The target was an mRNA interferase with this sequence: MVIRRGQIWWVDFADRGGSEPGYRHPALVLQRDEVNASRIATVVVCVLTSNRALARAPGNTLLPRRATRLARDCVANASQLATVNKDDLDQLIATLPRDLLAKVSRGVGWFLQLES

The starting antibody Fv, with heavy (H:) and light (L:) chains each numbered sequentially, was: VH: QVQLVQSGAEVKKPGSSVKVSCKASGGDIDDIILGWVRQAPGQGLEWVGSVDPSMGIINYARKFQGRVTITADKSSNIAYMELTSLRFEDTAVYYCARIVLTISPKSPFDYSEHMAVWGQGTTVTVSS VL: QSALTQPPSASGSPGQSVTISCTGTYNAFGGLNGVSWYQQHAGKVPKLMIFEVSKRPSGVPDRFSGSKSGNTASLTVSGLQAEDEADYYCSSSRLLFHVFVFGGGTKLTVL

Backbone model:
């Protein structure tokens, strides 16, 4: 399986320290492809939420359902970045168009104060 | 304003199944995130599982995994929770509740989820 | 067994204040920042009283207040009235994943 930046996957999130098994949720791969192609066991993802009200939060990006192939529009939530194991990526959903990926990347960069 | 109306009381034998319905009014079921919570007699509230139909997300409490199925039907505007292989300890009132995100007017980063609107409950009695 | 621990009971006389605690033992939910509180009268459905630690829904009297310090959330009922006699549950969620946990509940008795 080939993990690439801009892909949306079903991800099995583990419950850290908990008695609960992991839970399945859509997320967008933000990690660079040079790193994705390496032996690193982990990948950095951005959680997608159906809650459209969060689109107005700074750093967040509204993603039309057509671009994600999900049933409804969703929001890339810059405040929910996670490191997961590559093996936790279960099923590829879609690849985001380049212009939308750039918008998400700028929003996350703002959220993390990575550009002025 | 969303309202949730549940199916009527059920009496079931051990080893059988029950399917509880939760009909939404005042909103489309596909826009409603639903949780299912049960309460055995004299006991506390226990989360069973949740569904976000718009994204196809379904999560179950570990204790029920393998025995519970939660679905939502857009055409009827009804959500269902089915529990199989019933045991005496499954005797409880089963609630559906709408999970709502609120965002503070003070900050777009202050938000939480909670169960804002509850169905009236469905009593399921498992007896031989 | 719940990740949220409540005392099983609390009591007070009319007009007094009572505080009910909710403590996370190893809180995977980030220190209870999204805790909510539910009131349940005997034989009735639960009712949301507090969300987001301290916020009241419309129609909930301001004598109900919520707070948090460290891994402990608190519900305070001031000016205690007979109608406040009920079970009270705290709850938290893993945000945006719709996974919930409830405390064991506290039976509040008005003497």
């Amino acid at each position: 399986m080939v993990i690439r930046r801009g892909q949306i996957w079903w991800v099995d999130f583990a419950d850290r320290g908990g008695s609960e098994p992991g839970y399945r949720h859509p997320a967008l791969v933000l990690q660079r492809d040079e790193v994705n192609a390496s032996r690193i066991a982990t990948v950095v993802v951005c959680v997608l939420t159906s809650n459209r009200a969060l689109a107005r939060a700074p750093g967040n990006t509204l993603l039309p359902r057509r671009a994600t192939r999900l049933a409804r529009d969703c929001v890339a939530n810059a405040s929910q970045l996670a490191t997961v194991n590559k093996d936790d990526l279960d099923q590829l959903i879609a690849t985001l168009p380049r212009d939308l990926l750039a918008k998400v990347s700028r929003g996350v960069g703002w959220f993390l104060q990575l550009e002025s | 304003q969303v309202q949730l109306v549940q199916s009527g009381a059920e009496v079931k034998k051990p080893g059988s199944s029950v399917k509880v319905s939760c009909k939404a009014s005042g909103g489309d079921i596909d826009d409603i995130i639903l949780g299912w919570v049960r309460q055995a007699p004299g006991q506390g509230l226990e989360w069973v599982g949740s569904v976000d139909p718009s994204m196809g997300i379904i999560n179950y409490a570990r204790k029920f995994q393998g025995r519970v199925t939660i679905t939502a039907d857009k055409s009827s505007n009804i959500a269902y929770m089915e529990l199989t292989s019933l045991r005496f300890e499954d005797t409880a009132v089963y609630y559906c509740a709408r999970i709502v995100l609120t965002i503070s007017p003070k900050s777009p980063f202050d938000y939480s989820e909670h169960m804002a609107v509850w169905g009236q409950g469905t009593t399921v009695t498992v007896s031989s | 067994q719940s990740a949220l621990t409540q005392p099983p009971s609390a009591s007070g006389s009319p007009g007094q204040s009572v505080t009910i605690s909710c403590t996370g033992t190893y809180n995977a939910f980030g220190g209870l920042n999204g805790v909510s509180w539910y009131q349940q009268h005997a034989g009735k459905v639960p009712k949301l009283m507090i969300f987001e630690v301290s916020k009241r829904p419309s129609g909930v009297p301001d004598r109900f207040s919520g707070s948090k310090s460290g891994n402990t959330a608190s519900l305070t009922v001031s000016g205690l009235q007979a109608e406040d006699e009920a079970d009270y549950y705290c709850s938290s969620s893993r945000l945006l994943f719709h996974v919930f946990v409830f405390g064991g509940g506290t039976k509040l008795t008005v003497l």

All structures and binding outcomes described here were predicted by computation, not measured.

## Candidate 1: L:R94F

In CDR-L3, L:R94 lay against target Y23 and hydrogen-bonded to it. Replacing it with phenylalanine was predicted to improve binding, and this became the best design so far.

L:F94 gave up the hydrogen bond but touched target D15 and Y23. H:W47 joined it against that tyrosine while L:F97 withdrew, L:F29 reached target F13, and H:S54 formed a backbone hydrogen bond with target R72. Aromatic packing around target Y23 was probably worth more than the lost polar interaction.

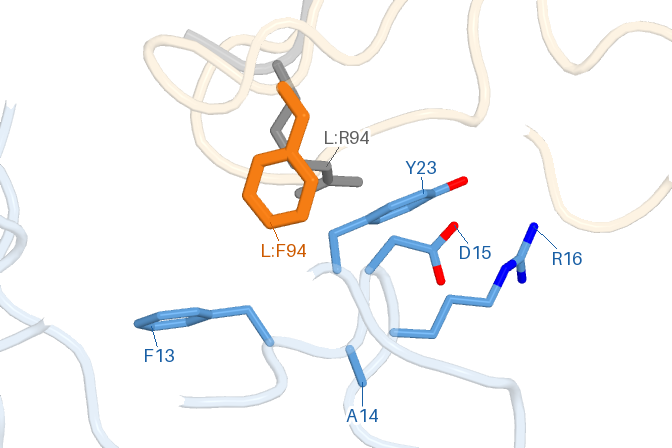
L:R94F near target F13, D15 and Y23, with the old side chain gray, the new one orange and target residues blue. Dashes in these pictures mark polar contacts in a single prediction; some don't hold up in repeat predictions, and the text doesn't count them.

## Candidate 2: H:Y111F

H:Y111, in CDR-H3, rested on target L54 and hydrogen-bonded to target N77 and S79. With phenylalanine there, the design was predicted to bind more weakly than the best so far, and the replacement was dropped.

The ring still met target L54, but both hydrogen bonds disappeared with the hydroxyl, which likely explained the loss.

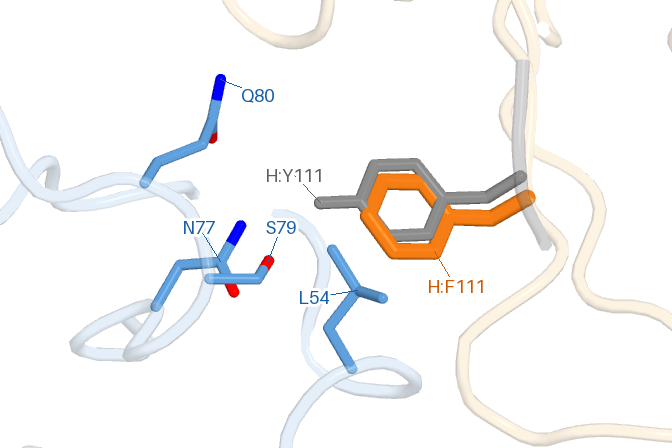
H:Y111F beside target L54, N77, S79 and Q80.

## Candidate 3: H:M55L + H:N59F

In CDR-H2, H:M55 touched target P26, L48, T49, S50 and C74, while H:N59 contacted target Y23 and hydrogen-bonded to the backbone of target R24. The pair gave a large predicted loss and was discarded.

The complex could not be modelled reliably, leaving no new contacts to interpret. Branched leucine may have fitted less well than flexible methionine, and phenylalanine lacked the hydrogen-bonding amide, but neither could be singled out.

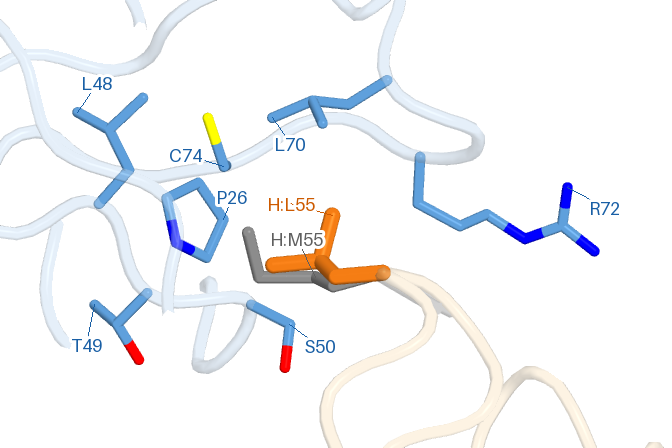
H:M55L among target P26, L48, T49, S50 and C74.

## Candidate 4: H:P108N

H:P108 in CDR-H3 sat against target A57 and P58. Asparagine was predicted to impair binding severely, so proline stayed.

H:N108 touched the same residues, so the contacts did not explain the result. Proline's restricted backbone may have helped hold the loop in shape.

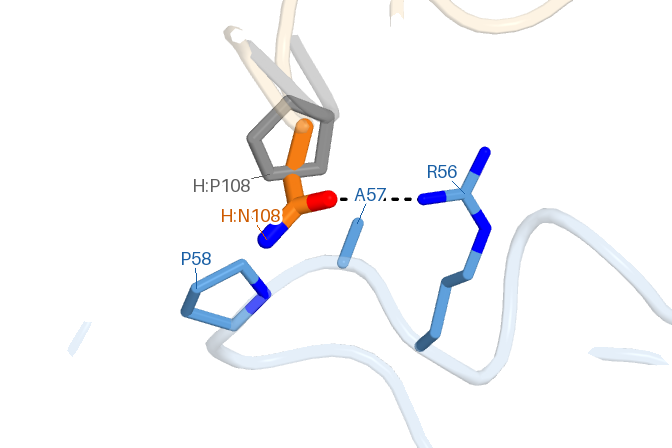
H:P108N next to target R56, A57 and P58.

## Candidate 5: H:D52H

H:D52 in CDR-H2 made a hydrogen bond to target S50. Histidine left predicted binding essentially unchanged and was not adopted.

The bond to target S50 survived. H:M55 shifted from target P26 and L48 toward L70 and R72, and H:D30 took over from H:S54 in making a backbone hydrogen bond to that arginine. These exchanges apparently balanced out.

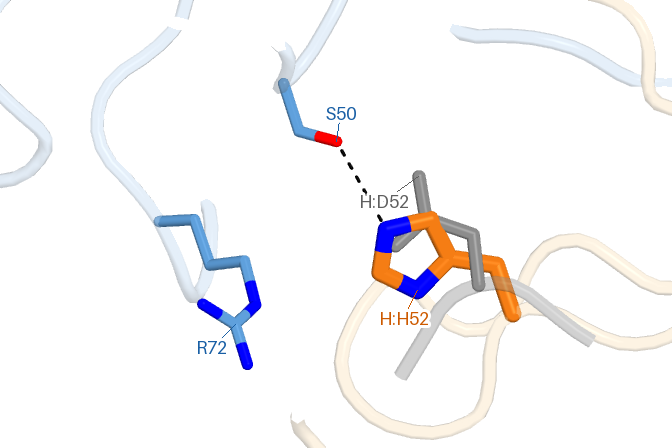
H:D52H with target S50 and R72.

## Candidate 6: H:I103F + H:F109N

Within CDR-H3, H:I103 contacted target A53 and L54, and H:F109 lay against the target patch around P58 and F111. This candidate was predicted to bind far more weakly and was set aside.

No dependable binding arrangement emerged. Crowding by the larger H:F103 or loss of nonpolar surface at H:N109 could each have been responsible.

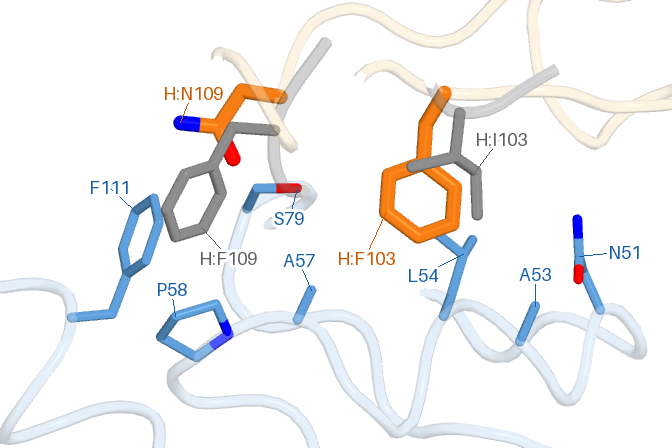
H:I103F + H:F109N near target A53, L54, P58 and F111.

## Candidate 7: H:D52E + L:A28G

H:D52 hydrogen-bonded to target S50, whereas L:A28 in CDR-L1 had no consistent target contact. Together, the replacements produced a large predicted gain, and both joined L:R94F in the best design so far.

H:E52 kept the hydrogen bond, and L:G28 only grazed target R16. H:M55 again moved toward target L70 and R72, and H:D30 gained its backbone bond to that arginine. Histidine had caused the same shifts without benefit, so they were not a sufficient explanation. Glutamate's longer reach may have placed a carboxylate more favorably against target S50, although glycine could also have contributed.

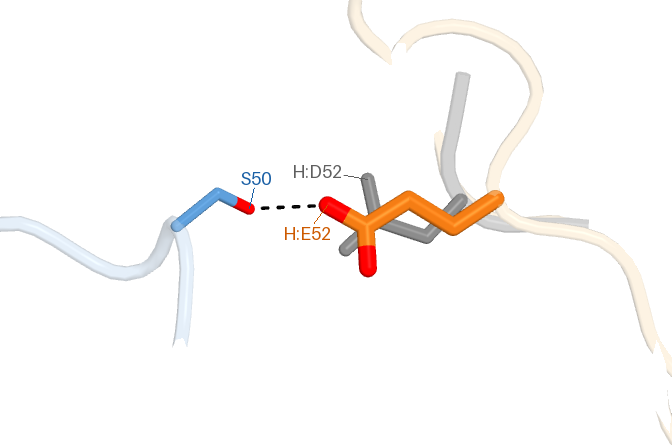
H:D52E beside target S50.

## Candidate 8: H:I32L + H:S54L

H:I32 in CDR-H1 made no lasting contact with the target, and H:S54 in CDR-H2 touched target R72. Predicted binding stayed about level with the best design so far, and the pair was not kept.

H:L54 additionally reached target A71, while H:L32 remained uninvolved. The extra contact seemed to add little in this combination.

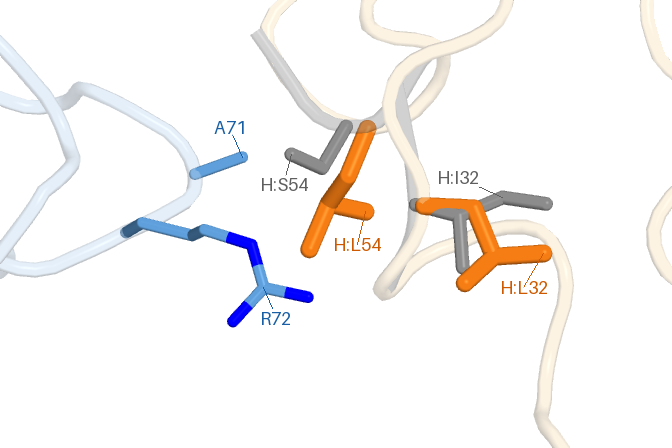
H:I32L + H:S54L with target A71 and R72.

## Candidate 9: H:D30E + H:S54L

H:D30 in CDR-H1 held target R72 through a salt bridge and a backbone hydrogen bond, and H:S54 leaned on the same arginine. There was no clear predicted gain or loss, so neither replacement was carried forward.

H:E30 only brushed target R72, H:L54 contacted target A71 and R72, and H:Q65 lost touch with target P21. Either the added packing offset the losses, or the H:D30 interactions mattered little.

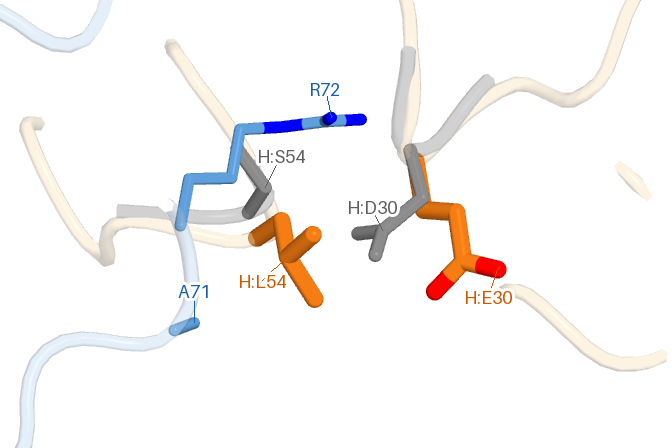
H:D30E + H:S54L near target A71 and R72.

## Candidate 10: H:S54L + H:G56D

H:S54 contacted target R72, and nearby H:G56 scarcely reached target W10. Replacing both made little difference to predicted binding, and the best design so far stood.

Leucine again met target A71 and R72, while H:D56 remained at the margin of target W10. That peripheral position apparently tolerated a charged side chain.

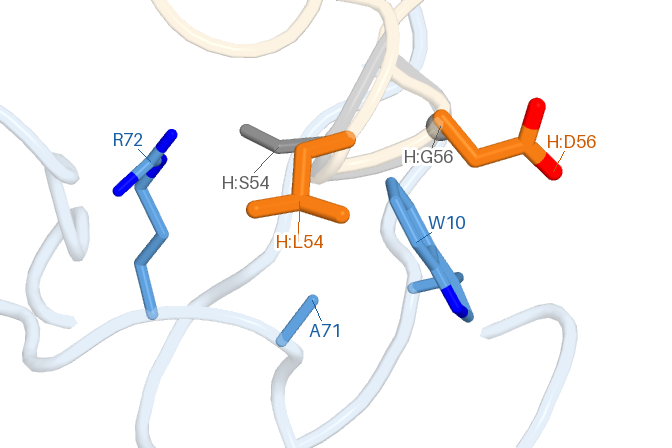
H:S54L + H:G56D alongside target W10, A71 and R72.

## Candidate 11: H:D31L + H:N59L

H:D31 in CDR-H1 formed a salt bridge with target R72, and H:N59 touched target Y23 while bonding to the backbone of target R24. The two leucines were predicted to impair binding greatly and were rejected.

H:L31 hardly reached the arginine, and H:L59 kept only the tyrosine contact. CDR-L3 also rearranged: despite some new packing by L:L96 and L:F97, L:F94 left target Y23 and L:L95 lost its backbone bond to target Q80. The missing polar interactions were a plausible cause, but the two replacements' effects could not be separated.

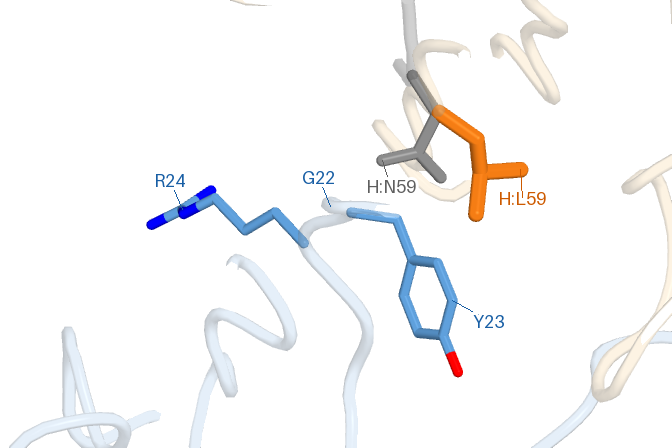
H:N59L beside target G22, Y23 and R24.

## Candidate 12: L:L96I + L:F97I

In CDR-L3, L:L96 met target T49, L54 and Q80, while L:F97 sat among target F13, Y23, H25 and V47. The candidate was predicted to bind about as tightly as the best design so far and was not retained.

L:I96 still touched target T49 and Q80, but L:I97 kept only target H25. The contacts did not explain why thinner packing cost so little, though staying hydrophobic may have sufficed.

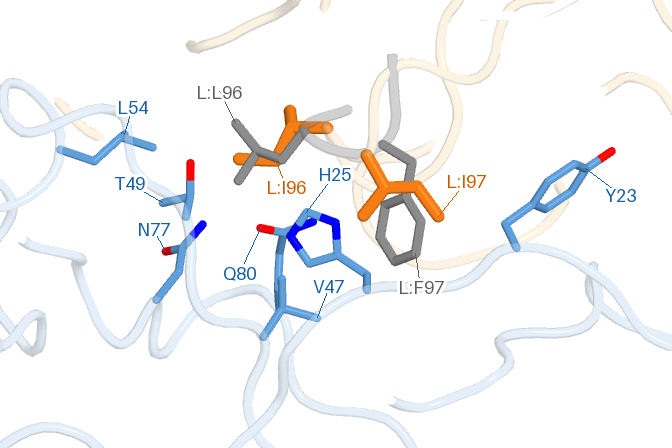
L:L96I + L:F97I among target Y23, H25, V47, T49, L54 and Q80.

## Candidate 13: H:I32L + H:E52D

This pair changed H:I32, which had no stable target contact, and returned H:E52, the partner of target S50, to aspartate. A large predicted loss followed, and both were discarded.

H:D52 still bonded to target S50, but H:M55 slid back toward target P26, L48 and T49, and H:D30 lost its backbone bond to target R72. Because H:I32L had been tolerated in candidate 8 and L:G28 was still present, the shorter acid was the likelier cause. That also suggested glutamate had mattered in candidate 7.

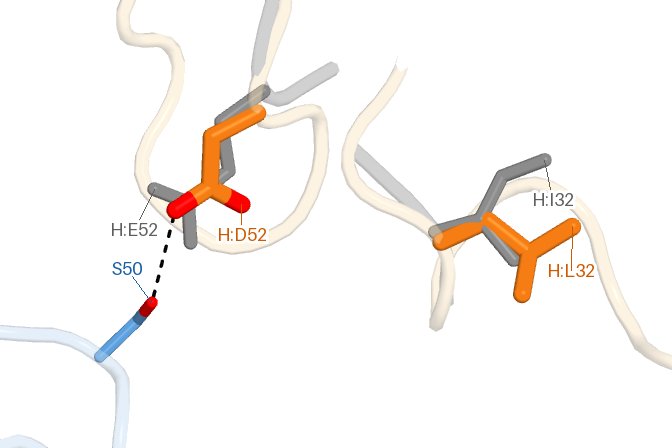
H:I32L + H:E52D with target S50.

## Candidate 14: H:S54L + H:H114I

H:S54 lay against target R72, while H:H114 in CDR-H3 had no regular target partner. The combination was predicted to bind more tightly and became the best design so far.

H:L54 touched target A71 and R72, and H:I114 stayed out of steady contact. The same leucine contacts had brought no predicted gain in three earlier pairings, so H:I114 may have helped indirectly, perhaps by supporting CDR-H3. Neither replacement was tested alone.

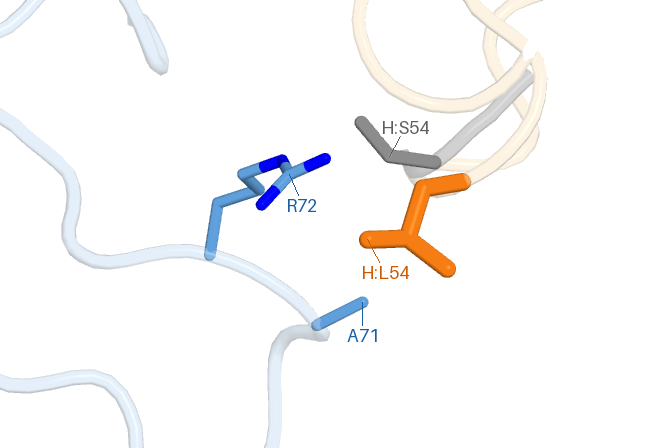
H:S54L next to target A71 and R72.

## Candidate 15: H:D31V + H:Y111T

H:D31 paired its charge with target R72, and H:Y111 contacted target L54 while hydrogen-bonding to target N77 and S79. These replacements were predicted to impair binding and were not kept.

H:V31 touched the arginine without a salt bridge, and H:D30 lost its backbone bond there. H:T111 made neither hydrogen bond and only skimmed target L54, probably being too short to stand in for tyrosine. Either site could have contributed.

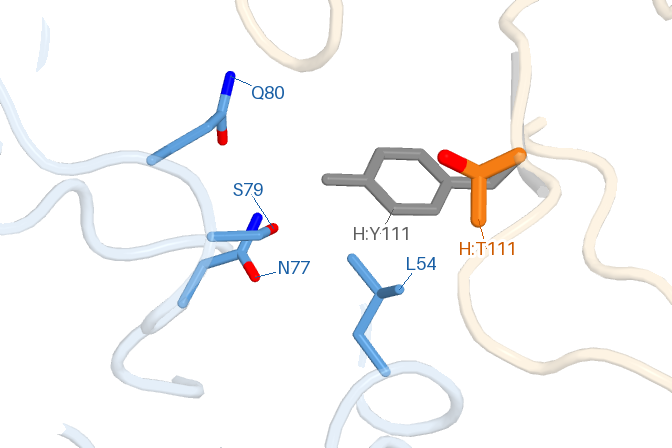
H:Y111T near target L54, N77, S79 and Q80.

## The final design and the target's preferences

Candidate 14 was the best overall, with a large predicted gain over the start. It carried H:D52E + H:S54L + H:H114I + L:A28G + L:R94F, and its interface was modelled with confidence.

Its sequence was: VH: QVQLVQSGAEVKKPGSSVKVSCKASGGDIDDIILGWVRQAPGQGLEWVGSVEPLMGIINYARKFQGRVTITADKSSNIAYMELTSLRFEDTAVYYCARIVLTISPKSPFDYSEIMAVWGQGTTVTVSS VL: QSALTQPPSASGSPGQSVTISCTGTYNGFGGLNGVSWYQQHAGKVPKLMIFEVSKRPSGVPDRFSGSKSGNTASLTVSGLQAEDEADYYCSSSFLLFHVFVFGGGTKLTVL

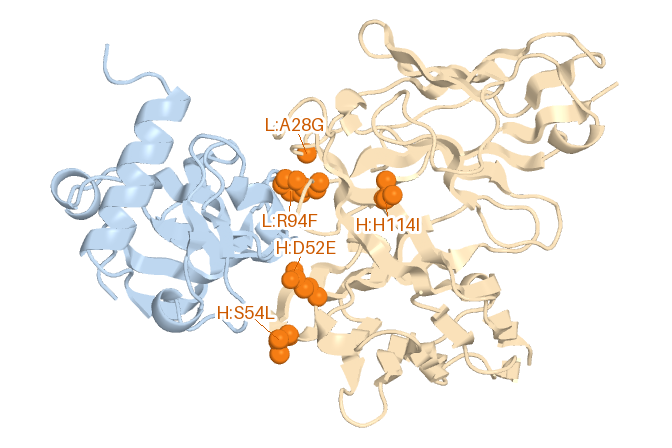
The final complex, with the target pale blue, the binder pale orange and side chains that differ from the start as orange spheres.

The predictions favored polar groups with suitable reach: glutamate at H:52 for target S50, and tyrosine at H:111 for target N77 and S79. Paired replacements also supported, less directly, an acid at H:31 for target R72 and asparagine at H:59 for the backbone of target R24.

For nonpolar packing, they favored phenylalanine over arginine at L:94 against target Y23, and proline at H:108 beside target A57. H:M55, H:I103 and H:F109 supplied further hydrophobic contacts and seemed worth preserving. Leucine at H:54 brought a predicted gain only alongside H:I114, while H:30, H:56, L:96 and L:97 tolerated the replacements tried.

The changes to avoid, according to the predictions, were shortening H:E52, removing the H:Y111 hydroxyl, exchanging H:P108 for asparagine, making H:D31 and H:N59 hydrophobic together, and the pairs H:M55L + H:N59F and H:I103F + H:F109N.